Client: A tyrosine sits in a loop at one end of the site on my target, a mitochondrial pentatricopeptide repeat-containing protein from Capsicum baccatum.

The target, possibly a single domain: MHRTVMNRLCKSGHTQKALSLLRLMEQENTKPDVYKYNIVIDALCKDANLHAAINLMNEMKQKGIPPDVVTYSSLIDGLCKLGQCEKVRTLFFEMVNLNIYPNVNTFNILIDGLCKEMKVQDAEEVMKHMV

The starting minibinder: SEQEELEENYAQIIEIIEFDVAYHSDRVEKLVASGDDDEESEEIREELLEILEELEEHIKPVLKKVKKKGLSKRKERQLKKALKETKRLIKMLQ

The predicted pose of the binder on its target:
Amino acid sequence: MHRTVMNRLCKSGHTQKALSLLRLMEQENTKPDVYKYNIVIDALCKDANLHAAINLMNEMKQKGIPPDVVTYSSLIDGLCKLGQCEKVRTLFFEMVNLNIYPNVNTFNILIDGLCKEMKVQDAEEVMKHMV
Amino acid sequence: SEQEELEENYAQIIEIIEFDVAYHSDRVEKLVASGDDDEESEEIREELLEILEELEEHIKPVLKKVKKKGLSKRKERQLKKALKETKRLIKMLQ
């Protein structure tokens, strides 16, 4: 029930209402699992609201709900799309430190993001050398 | 087995590290080869130095984990090479 409603809210661009539903579950003594957190975190990342997504992952940790590879992959993908590769490195090494290993999807996201950074940087270097 | 899965997981981790080091190696080599000393080149130099110093700090714990977990000596050599290259690049920018 809550999963379906949260998915529909995120698809319709009502990510803040999906977050509110997550909060309502907590008030009604329904503890959200990692899967429900991941739905909202992914939606926040796709909305380019990475600060809120990171804050929600930190909340998961504080509540004893450990983030998983899906959690990190959503954040890394969002950070890569916004060109924040320094934060991508931080999250990647945090995963390794926590023994949360990249899967094929995570690996592809990391490599694709770094390749896109190279292309943007190359273009900027050319423009800098033009008078 | 668990050891084989760990070997495969770290092979992927090391590949990502090697790719990141190679990317920044290319950036450093191009910056140094240009010989430019204007304000924009100096900003890029400081950015690269900060990135590489941080990368060095991240690679060291991974190397320690590879040694502690008894992973292959090939992986240990790969990480030592990545760390050595990172240090070389830092020196080039100083």
């Amino acid at each position: 029930m809550h999963r379906t409603v949260m998915n529909r809210l995120c698809k319709s661009g009502h990510t803040q209402k999906a977050l509110s539903l997550l909060r309502l579950m907590e008030q009604e003594n329904t503890k959200p699992d990692v899967y429900k957190y991941n739905i909202v975190i992914d939606a926040l990342c796709k909305d380019a609201n990475l600060h809120a997504a990171i804050n929600l992952m930190n909340e998961m940790k504080q509540k004893g709900i450990p983030p998983d590879v899906v959690t990190y992959s959503s954040l890394i993908d969002g950070l890569c799309k916004l060109g924040q590769c320094e934060k991508v490195r931080t999250l990647f090494f945090e995963m390794v430190n926590l023994n949360i290993y990249p899967n094929v999807n995570t690996f592809n996201i990391l490599i694709d993001g770094l390749c896109k950074e190279m292309k943007v940087q190359d273009a900027e270097e050319v423009m800098k050398h033009m008078v | 087995s668990e050891q084989e899965e760990l070997e495969e997981n770290y092979a992927q981790i090391i590949e990502i590290i090697e790719f990141d080091v190679a990317y920044h190696s290319d950036r450093v080599e191009k910056l140094v080869a240009s010989g430019d000393d204007d304000e924009e080149s100096e900003e890029i130099r400081e950015e690269l130095l900060e990135i590489l110093e941080e990368l060095e700090e991240h690679i060291k714990p991974v190397l320690k984990k590879v040694k502690k977990k008894g992973l292959s000596k090939r992986k240990e050599r790969q990480l030592k090479k990545a760390l050595k290259e990172t240090k070389r690049l830092i020196k080039m920018l100083q």

Consultant: That is the target's Tyr101, which meets the binder's Leu6, Asn9, Tyr10 and Ile13. The binder's first helix continues across a largely hydrophobic surface, with its second helix alongside. Every structure and binding outcome here is a prediction from modeled complexes, not a measurement.

Client: The first trial is p.Lys65Gln. The binder's lysine rests on the target's Asn97 and hydrogen-bonds to Asn99 and the backbone of Val96 and Asn97. What happens?

Consultant: Predicted binding is far weaker, with no reliable pose. Glutamine is shorter and neutral, so it probably cannot replace an amine reaching several acceptors. We keep the starting design.

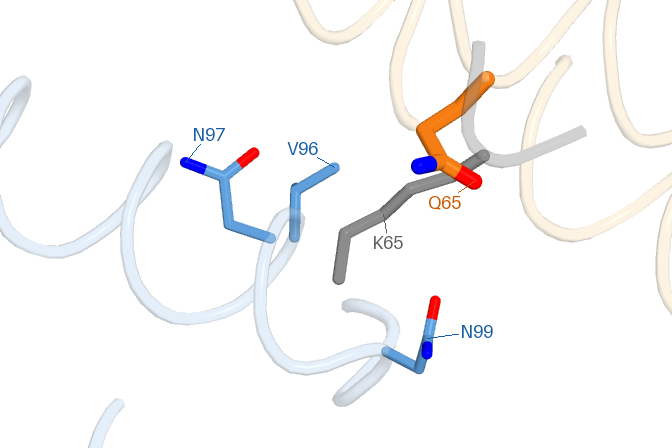
p.Lys65Gln near Val96, Asn97 and Asn99, with the old side chain gray, the new one orange and target residues blue. Each close-up shows one of several predicted models, with close polar atoms joined by dashes; the text goes by what most predictions agree on, which may be fewer bonds.

Client: What about p.Ile17Leu, where isoleucine lies against the target's Phe93?

Consultant: It is predicted to be very harmful, and the binder's placement becomes uncertain. Leucine is the same size but branches farther from the backbone, so shape may matter here.

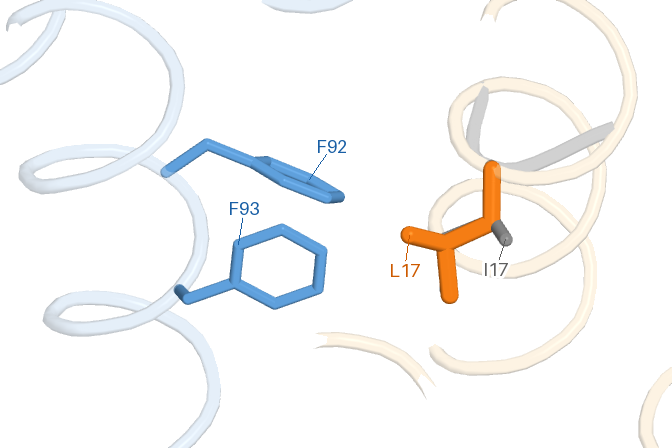
p.Ile17Leu overlaid on the earlier pose, with target Phe92 and Phe93.

Client: And p.Phe19Trp? The phenylalanine contacts the target's Ile111, Leu114 and Met118.

Consultant: The variant is predicted to bind worse. Tryptophan keeps Leu114 and Met118 but loses Ile111, suggesting that the larger ring sits less snugly.

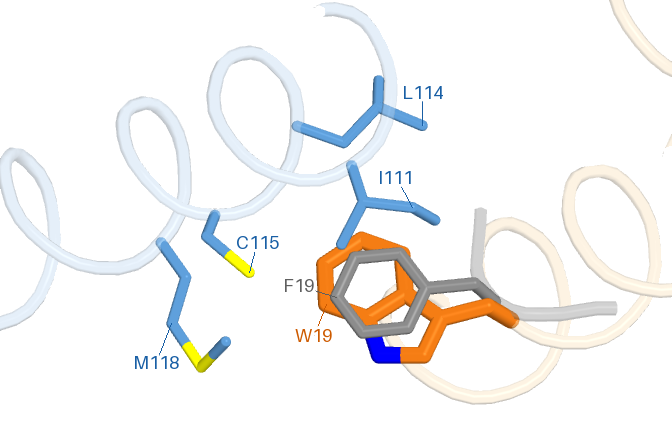
p.Phe19Trp with target Ile111, Leu114, Cys115 and Met118.

Client: Now p.Ile16Met with p.Lys69Thr. Ile16 nestles against the target's Phe92, Phe107 and Leu110, while Lys69 grazes Asn99 and Tyr101.

Consultant: Predicted affinity is much lower, and no dependable complex emerges. Disturbing the well-packed isoleucine is a plausible cause, but the substitutions cannot be separated.

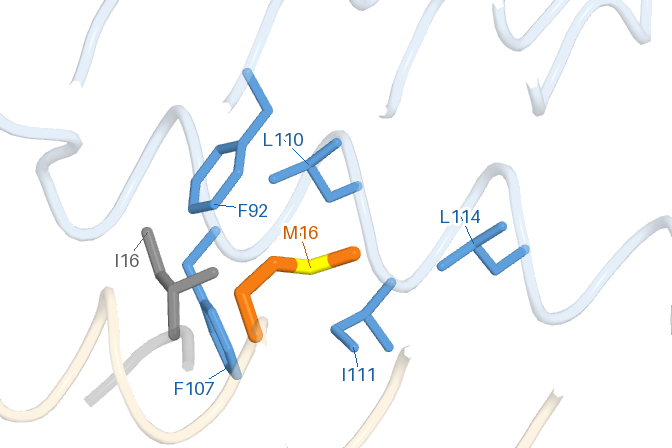
p.Ile16Met with target Phe92, Phe107 and Leu110.

Client: How does p.Lys65Glu fare, replacing the lysine that bonds to the target's Val96, Asn97 and Asn99?

Consultant: Predicted binding is sharply reduced, without a trustworthy pose. Glutamate cannot donate hydrogen bonds to backbone carbonyls. Together with the glutamine result, this suggests a need for a long, positive donor.

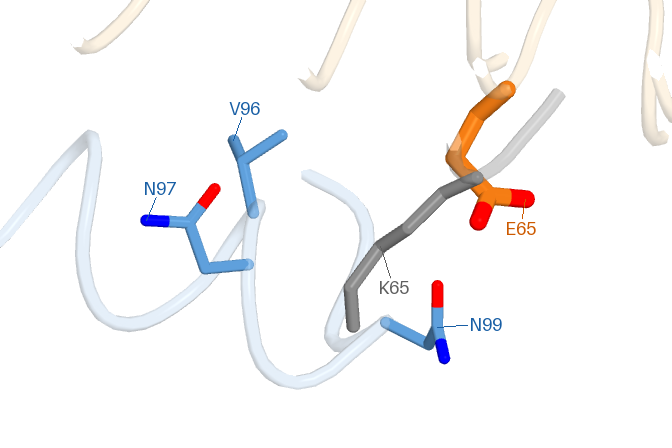
p.Lys65Glu with target Val96, Asn97 and Asn99.

Client: Take p.Ile13Lys, p.Phe19Val, p.Tyr23Phe and p.Ile44Ser together. On the target, Ile13 touches Phe92, Val96, Tyr101 and Pro102; Phe19 touches Ile111, Leu114 and Met118; and Tyr23 touches Glu117 and Met118. Ile44 has no regular partner.

Consultant: The set is predicted to bind far worse, with no settled arrangement. Putting a charge into hydrophobic packing and shrinking the binder's Phe19 could both hurt, though neither is isolated.

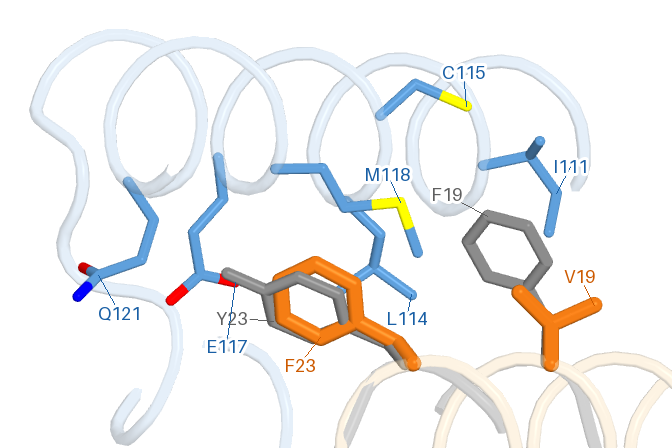
p.Phe19Val and p.Tyr23Phe overlaid on the earlier pose, with target Ile111, Leu114, Glu117 and Met118.

Client: What of p.Glu54Met? That glutamate only brushes the target's Thr90.

Consultant: Predicted binding is much weaker, and the pose is unresolved. So faint a contact does not explain the loss.

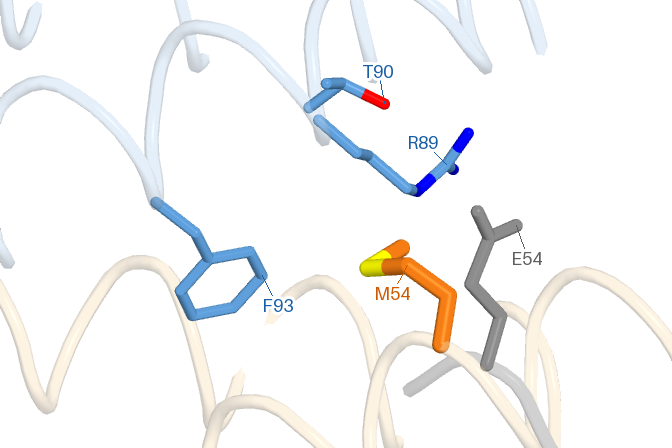
p.Glu54Met with target Arg89, Thr90 and Phe93.

Client: Next come p.Ile17Met, p.Asp36Glu, p.Glu40Arg and p.Lys69Phe. Ile17 meets the target's Phe93, Lys69 skims Asn99 and Tyr101, and the others make no lasting contact.

Consultant: Together they are predicted to be very harmful, leaving no credible pose. That fits a preference for isoleucine at 17, although the other substitutions may contribute. The starting design remains the best design so far.

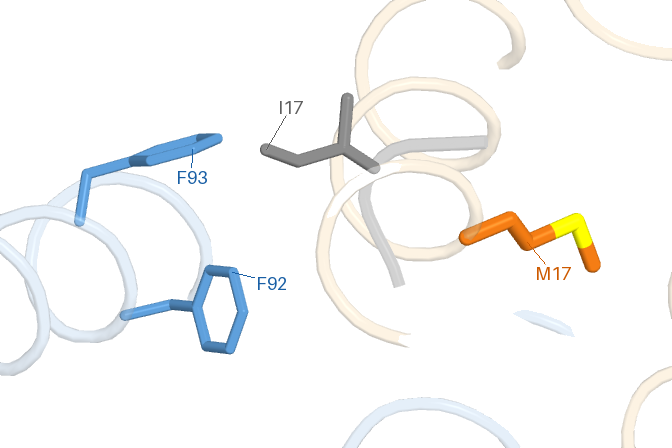
p.Ile17Met with target Phe92 and Phe93.

Client: And p.Asp26Arg with p.His58Gln? Asp26 has no steady partner, and His58 leans on the target's Phe93.

Consultant: This pair is predicted to bind better and becomes the best design so far. Arg26 forms salt bridges with the target's Asp122 and Glu125, while Gln58 stays against Phe93. The binder's Ile17 also gains Phe92, and its Phe19 gains Met127. Turning a negative charge positive beside an acidic patch is the likeliest reason, though the substitutions come together.

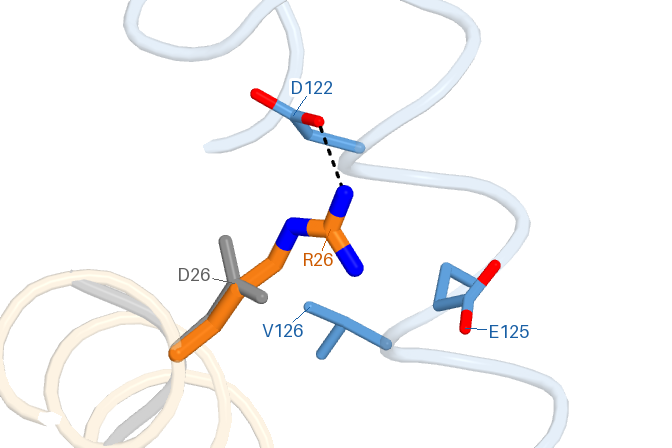
p.Asp26Arg with target Asp122, Glu125 and Val126, the old binder overlaid on the new pose.

Client: From there, what does p.Asp20Tyr do? The aspartate forms a salt bridge with the target's Arg89.

Consultant: Predicted binding is essentially unchanged. The binder adopts a different pose, with Tyr20 against the target's Phe92, Val96, Pro102 and Phe107. New packing may offset the lost bridge, but this is no simple local swap, and Asp20 stays.

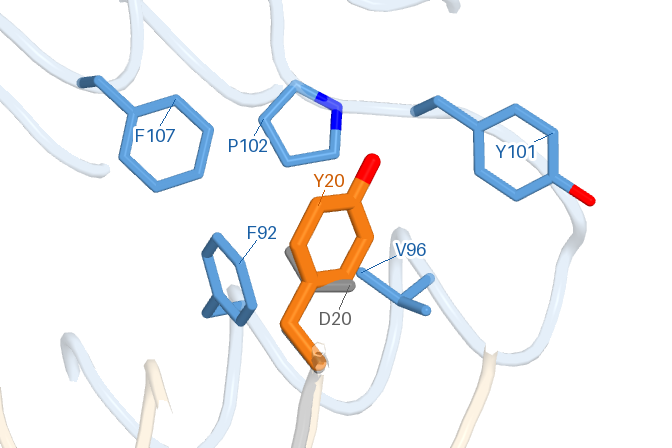
p.Asp20Tyr with target Phe92, Val96, Pro102 and Phe107, the old binder overlaid on the new pose.

Client: Consider p.Tyr10Leu with p.Ile17Leu. Tyr10 rests on the target's Tyr101, and Ile17 on Phe92 and Phe93.

Consultant: Predicted affinity is far lower, with no convincing placement. Leucine at 17 has that effect alone in the starting design, so this says little about Tyr10.

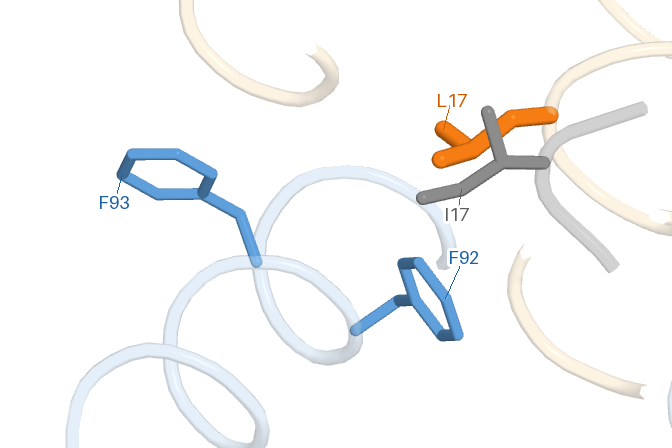
p.Ile17Leu with target Phe92 and Phe93.

Client: What about p.Tyr23Leu, where the tyrosine lies against the target's Glu117 and Met118?

Consultant: Predicted binding is improved, making this the best design so far. Leu23 contacts the target's Leu114, Met118, Ala123 and Val126, so a compact aliphatic side chain seems to settle into this hydrophobic patch more readily. The binder's Asp20 also reaches Leu114, and its Glu54 touches Arg89 and hydrogen-bonds to Thr90.

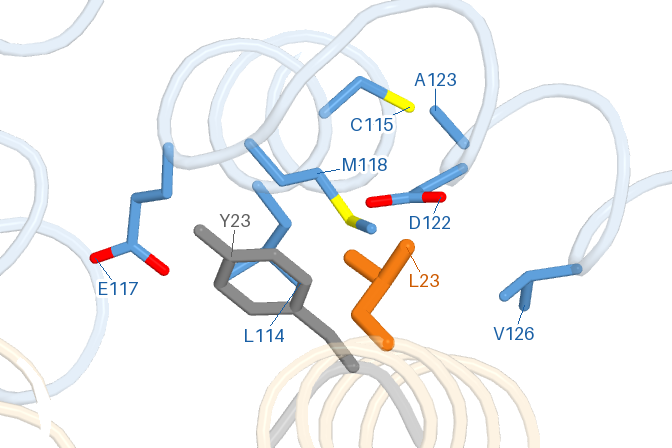
p.Tyr23Leu with target Leu114, Glu117, Met118, Ala123 and Val126.

Client: Then p.Leu23Val with p.Lys64Ala? Leu23 has those hydrophobic partners, while Lys64 makes no consistent target contact.

Consultant: The pair is predicted to be harmless but no better, so it is not carried forward. Val23 retains only the target's Met118, and the binder's Arg26 gains packing against Asp122. The patch apparently need not be filled completely.

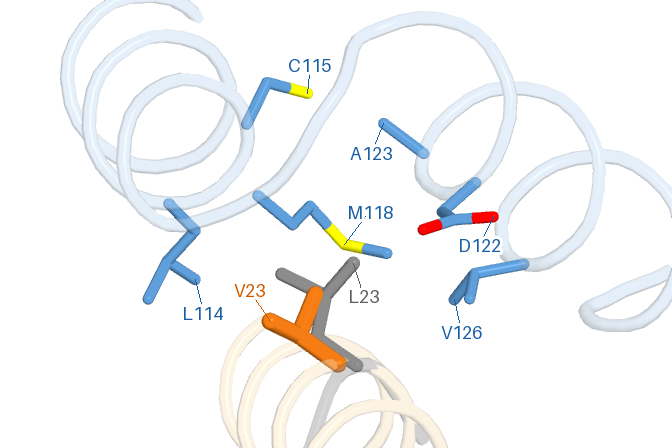
p.Leu23Val with target Leu114, Met118, Ala123 and Val126.

Client: How about p.Ile16Met with p.Glu54Thr? Ile16 contacts the target's Phe92, Phe107 and Leu110, and Glu54 contacts Arg89 and Thr90.

Consultant: Predicted binding is weaker. Met16 keeps those partners and adds Ile111, but Thr54 loses touch with the target. The binder's Gln12 takes over Phe107 from Glu15, while Ile17 loses Phe92 and Asp20 loses Leu114. Methionine may nudge the helix out of position, though either substitution could be responsible.

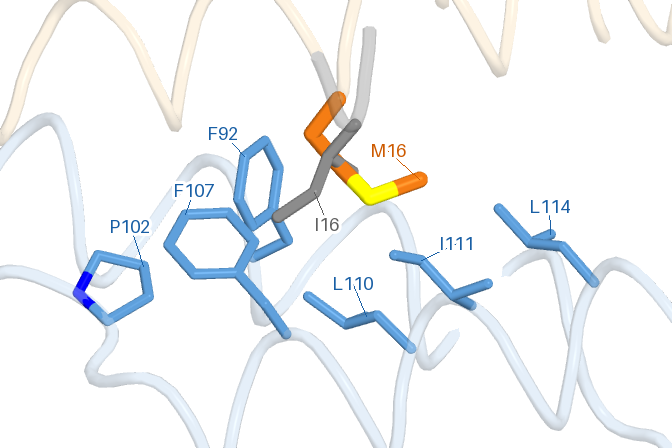
p.Ile16Met with target Phe92, Phe107, Leu110 and Ile111.

Client: Now p.Leu23Val, p.His24Leu, p.Arg26Lys and p.Lys30Arg. Leu23 sits among the target's Leu114, Met118, Ala123 and Val126, and His24 grazes Arg89 and Glu117. Arg26 touches Val126 and pairs with Glu125, while Lys30 pairs with Asp122.

Consultant: Predicted affinity is higher, and this becomes the best design so far. Val23 touches Leu114 and Met118, and Leu24 remains peripheral. Lys26 keeps the Glu125 bridge and lies against Asp122 and Val126, while Arg30 keeps the Asp122 bridge and touches Lys119. The binder's Arg27 gains a bridge to Glu117, despite nearing the positive Arg89, and its Glu54 loses its contacts. Better charge pairing may explain the gain, but no single substitution can be credited.

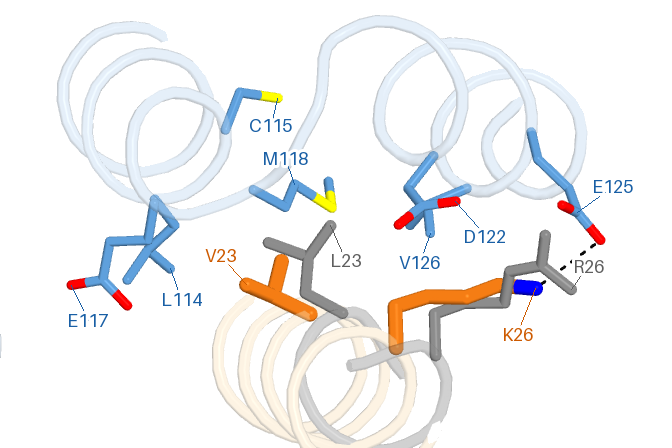
p.Leu23Val and p.Arg26Lys with target Leu114, Met118, Asp122, Glu125 and Val126.

Client: What does p.Gln58Met do to that design? The glutamine rests against the target's Phe93.

Consultant: It is predicted to bind much worse, with no clear pose. Histidine and glutamine both fit here, so some polarity may be preferred, but the contact itself does not explain this.

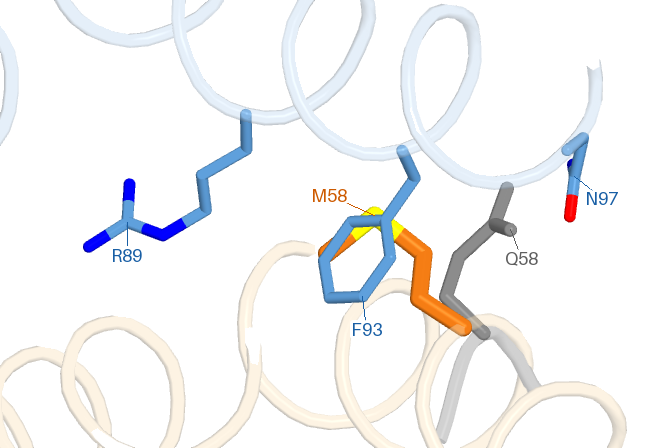
p.Gln58Met overlaid on the earlier pose, with target Arg89, Phe93 and Asn97.

Client: Take p.Glu15Asp, p.Asp20Pro, p.Ala22Pro and p.Lys69Phe. On the target, Glu15 touches Phe107 and Met130, Asp20 pairs with Arg89 and touches Leu114 near Glu117, Ala22 meets Val126, and Lys69 skims Asn99 and Tyr101.

Consultant: Predicted binding is greatly reduced, and the complex is poorly defined. Proline lacks the backbone hydrogen that a helix needs, so the prolines probably disrupt the main contact helix, though their effect is not isolated.

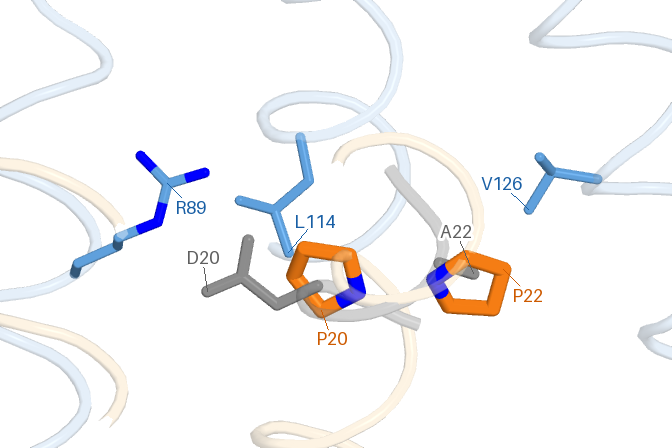
p.Asp20Pro and p.Ala22Pro overlaid on the earlier pose, with target Arg89, Leu114 and Val126.

Client: And p.Ile44Lys, at a second-helix position with no regular target contact?

Consultant: Predicted binding is about the same. Lysine finds no partner either, which probably explains the tolerance. The substitution is not kept.

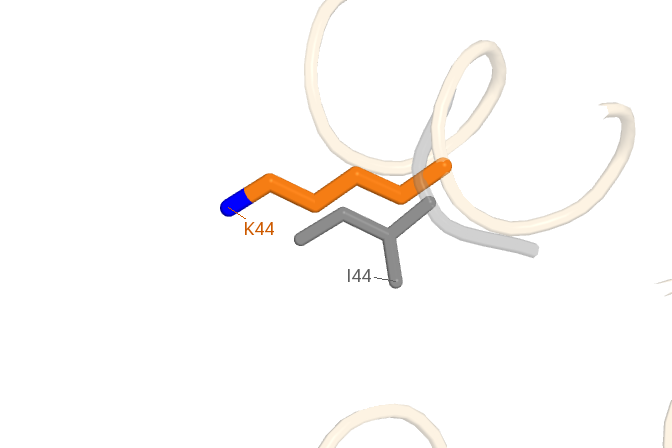
p.Ile44Lys, with no target residue close enough to draw.

Client: What about p.Asn9Ala, p.Tyr10Glu, p.Phe19Ile and p.Arg30His? Asn9 and Tyr10 touch the target's Tyr101. Phe19 now contacts Ile111, Leu114, Cys115, Val126, Met127 and Met130, and Arg30 touches Lys119 and pairs with Asp122.

Consultant: The combination is predicted to be very harmful. Ala9 still meets Tyr101, but Glu10 does not. Ile19 keeps only Ile111 and Met130, and His30 trades the salt bridge for a hydrogen bond. The binder's Gln12 gains Phe107 and its Ile13 gains Phe92, but Ile17 loses Phe92, Val62 loses Phe93, and Lys65 loses its bond to Val96. Lost aromatic packing and weaker charge pairing may both contribute.

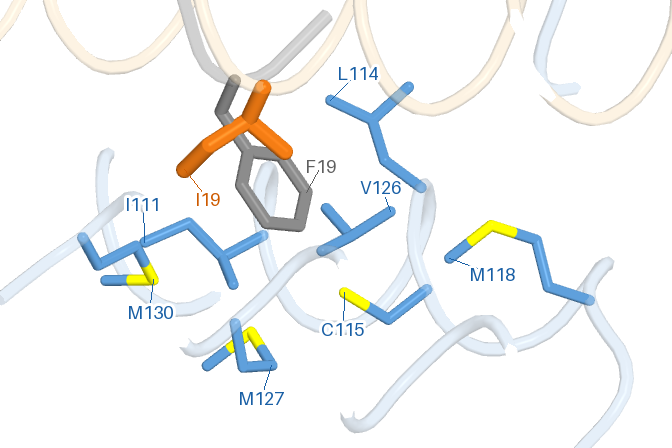
p.Phe19Ile with target Ile111, Leu114, Cys115, Val126, Met127 and Met130.

Client: Which design is best overall?

Consultant: The one carrying p.Tyr23Val, p.His24Leu, p.Asp26Lys, p.Lys30Arg and p.His58Gln relative to the start. It is predicted to bind far better than the starting design, with a confidently modeled interface.

Its sequence: SEQEELEENYAQIIEIIEFDVAVLSKRVERLVASGDDDEESEEIREELLEILEELEEQIKPVLKKVKKKGLSKRKERQLKKALKETKRLIKMLQ

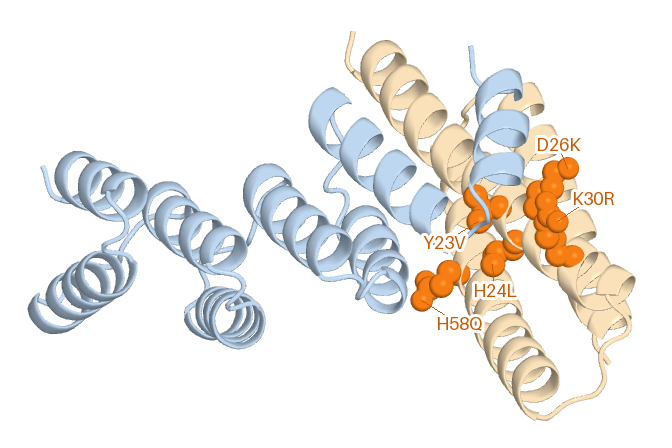
The final complex, with the target pale blue, the binder pale orange and side chains that differ from the start as orange spheres.

Client: So what does this target want from a binder?

Consultant: The predictions favor an unbroken first helix with a closely fitted hydrophobic face. Binder Ile13, Ile16 and Ile17 cover the target's surface around Phe92, Phe93, Val96 and Phe107, with Tyr10 beside Tyr101. Phenylalanine suits position 19, between the target's Ile111, Leu114 and Met127, and leucine or valine suits 23, beside Met118.

They also favor positive side chains at binder positions 26, 27 and 30, facing the target's Glu125, Glu117 and Asp122. Asp20 pairs with the target's Arg89, though tyrosine is tolerated in another pose. On the second helix, Gln58 lies against the target's Phe93, and Lys65 supplies hydrogen bonds around Val96, Asn97 and Asn99.

They disfavor replacing the binder's Lys65 or Ile17, resizing Phe19, and putting methionine at 54 or 58. With less certainty, since these come only in combinations, they advise against methionine at 16, a charge at 13 and prolines within the contact helix.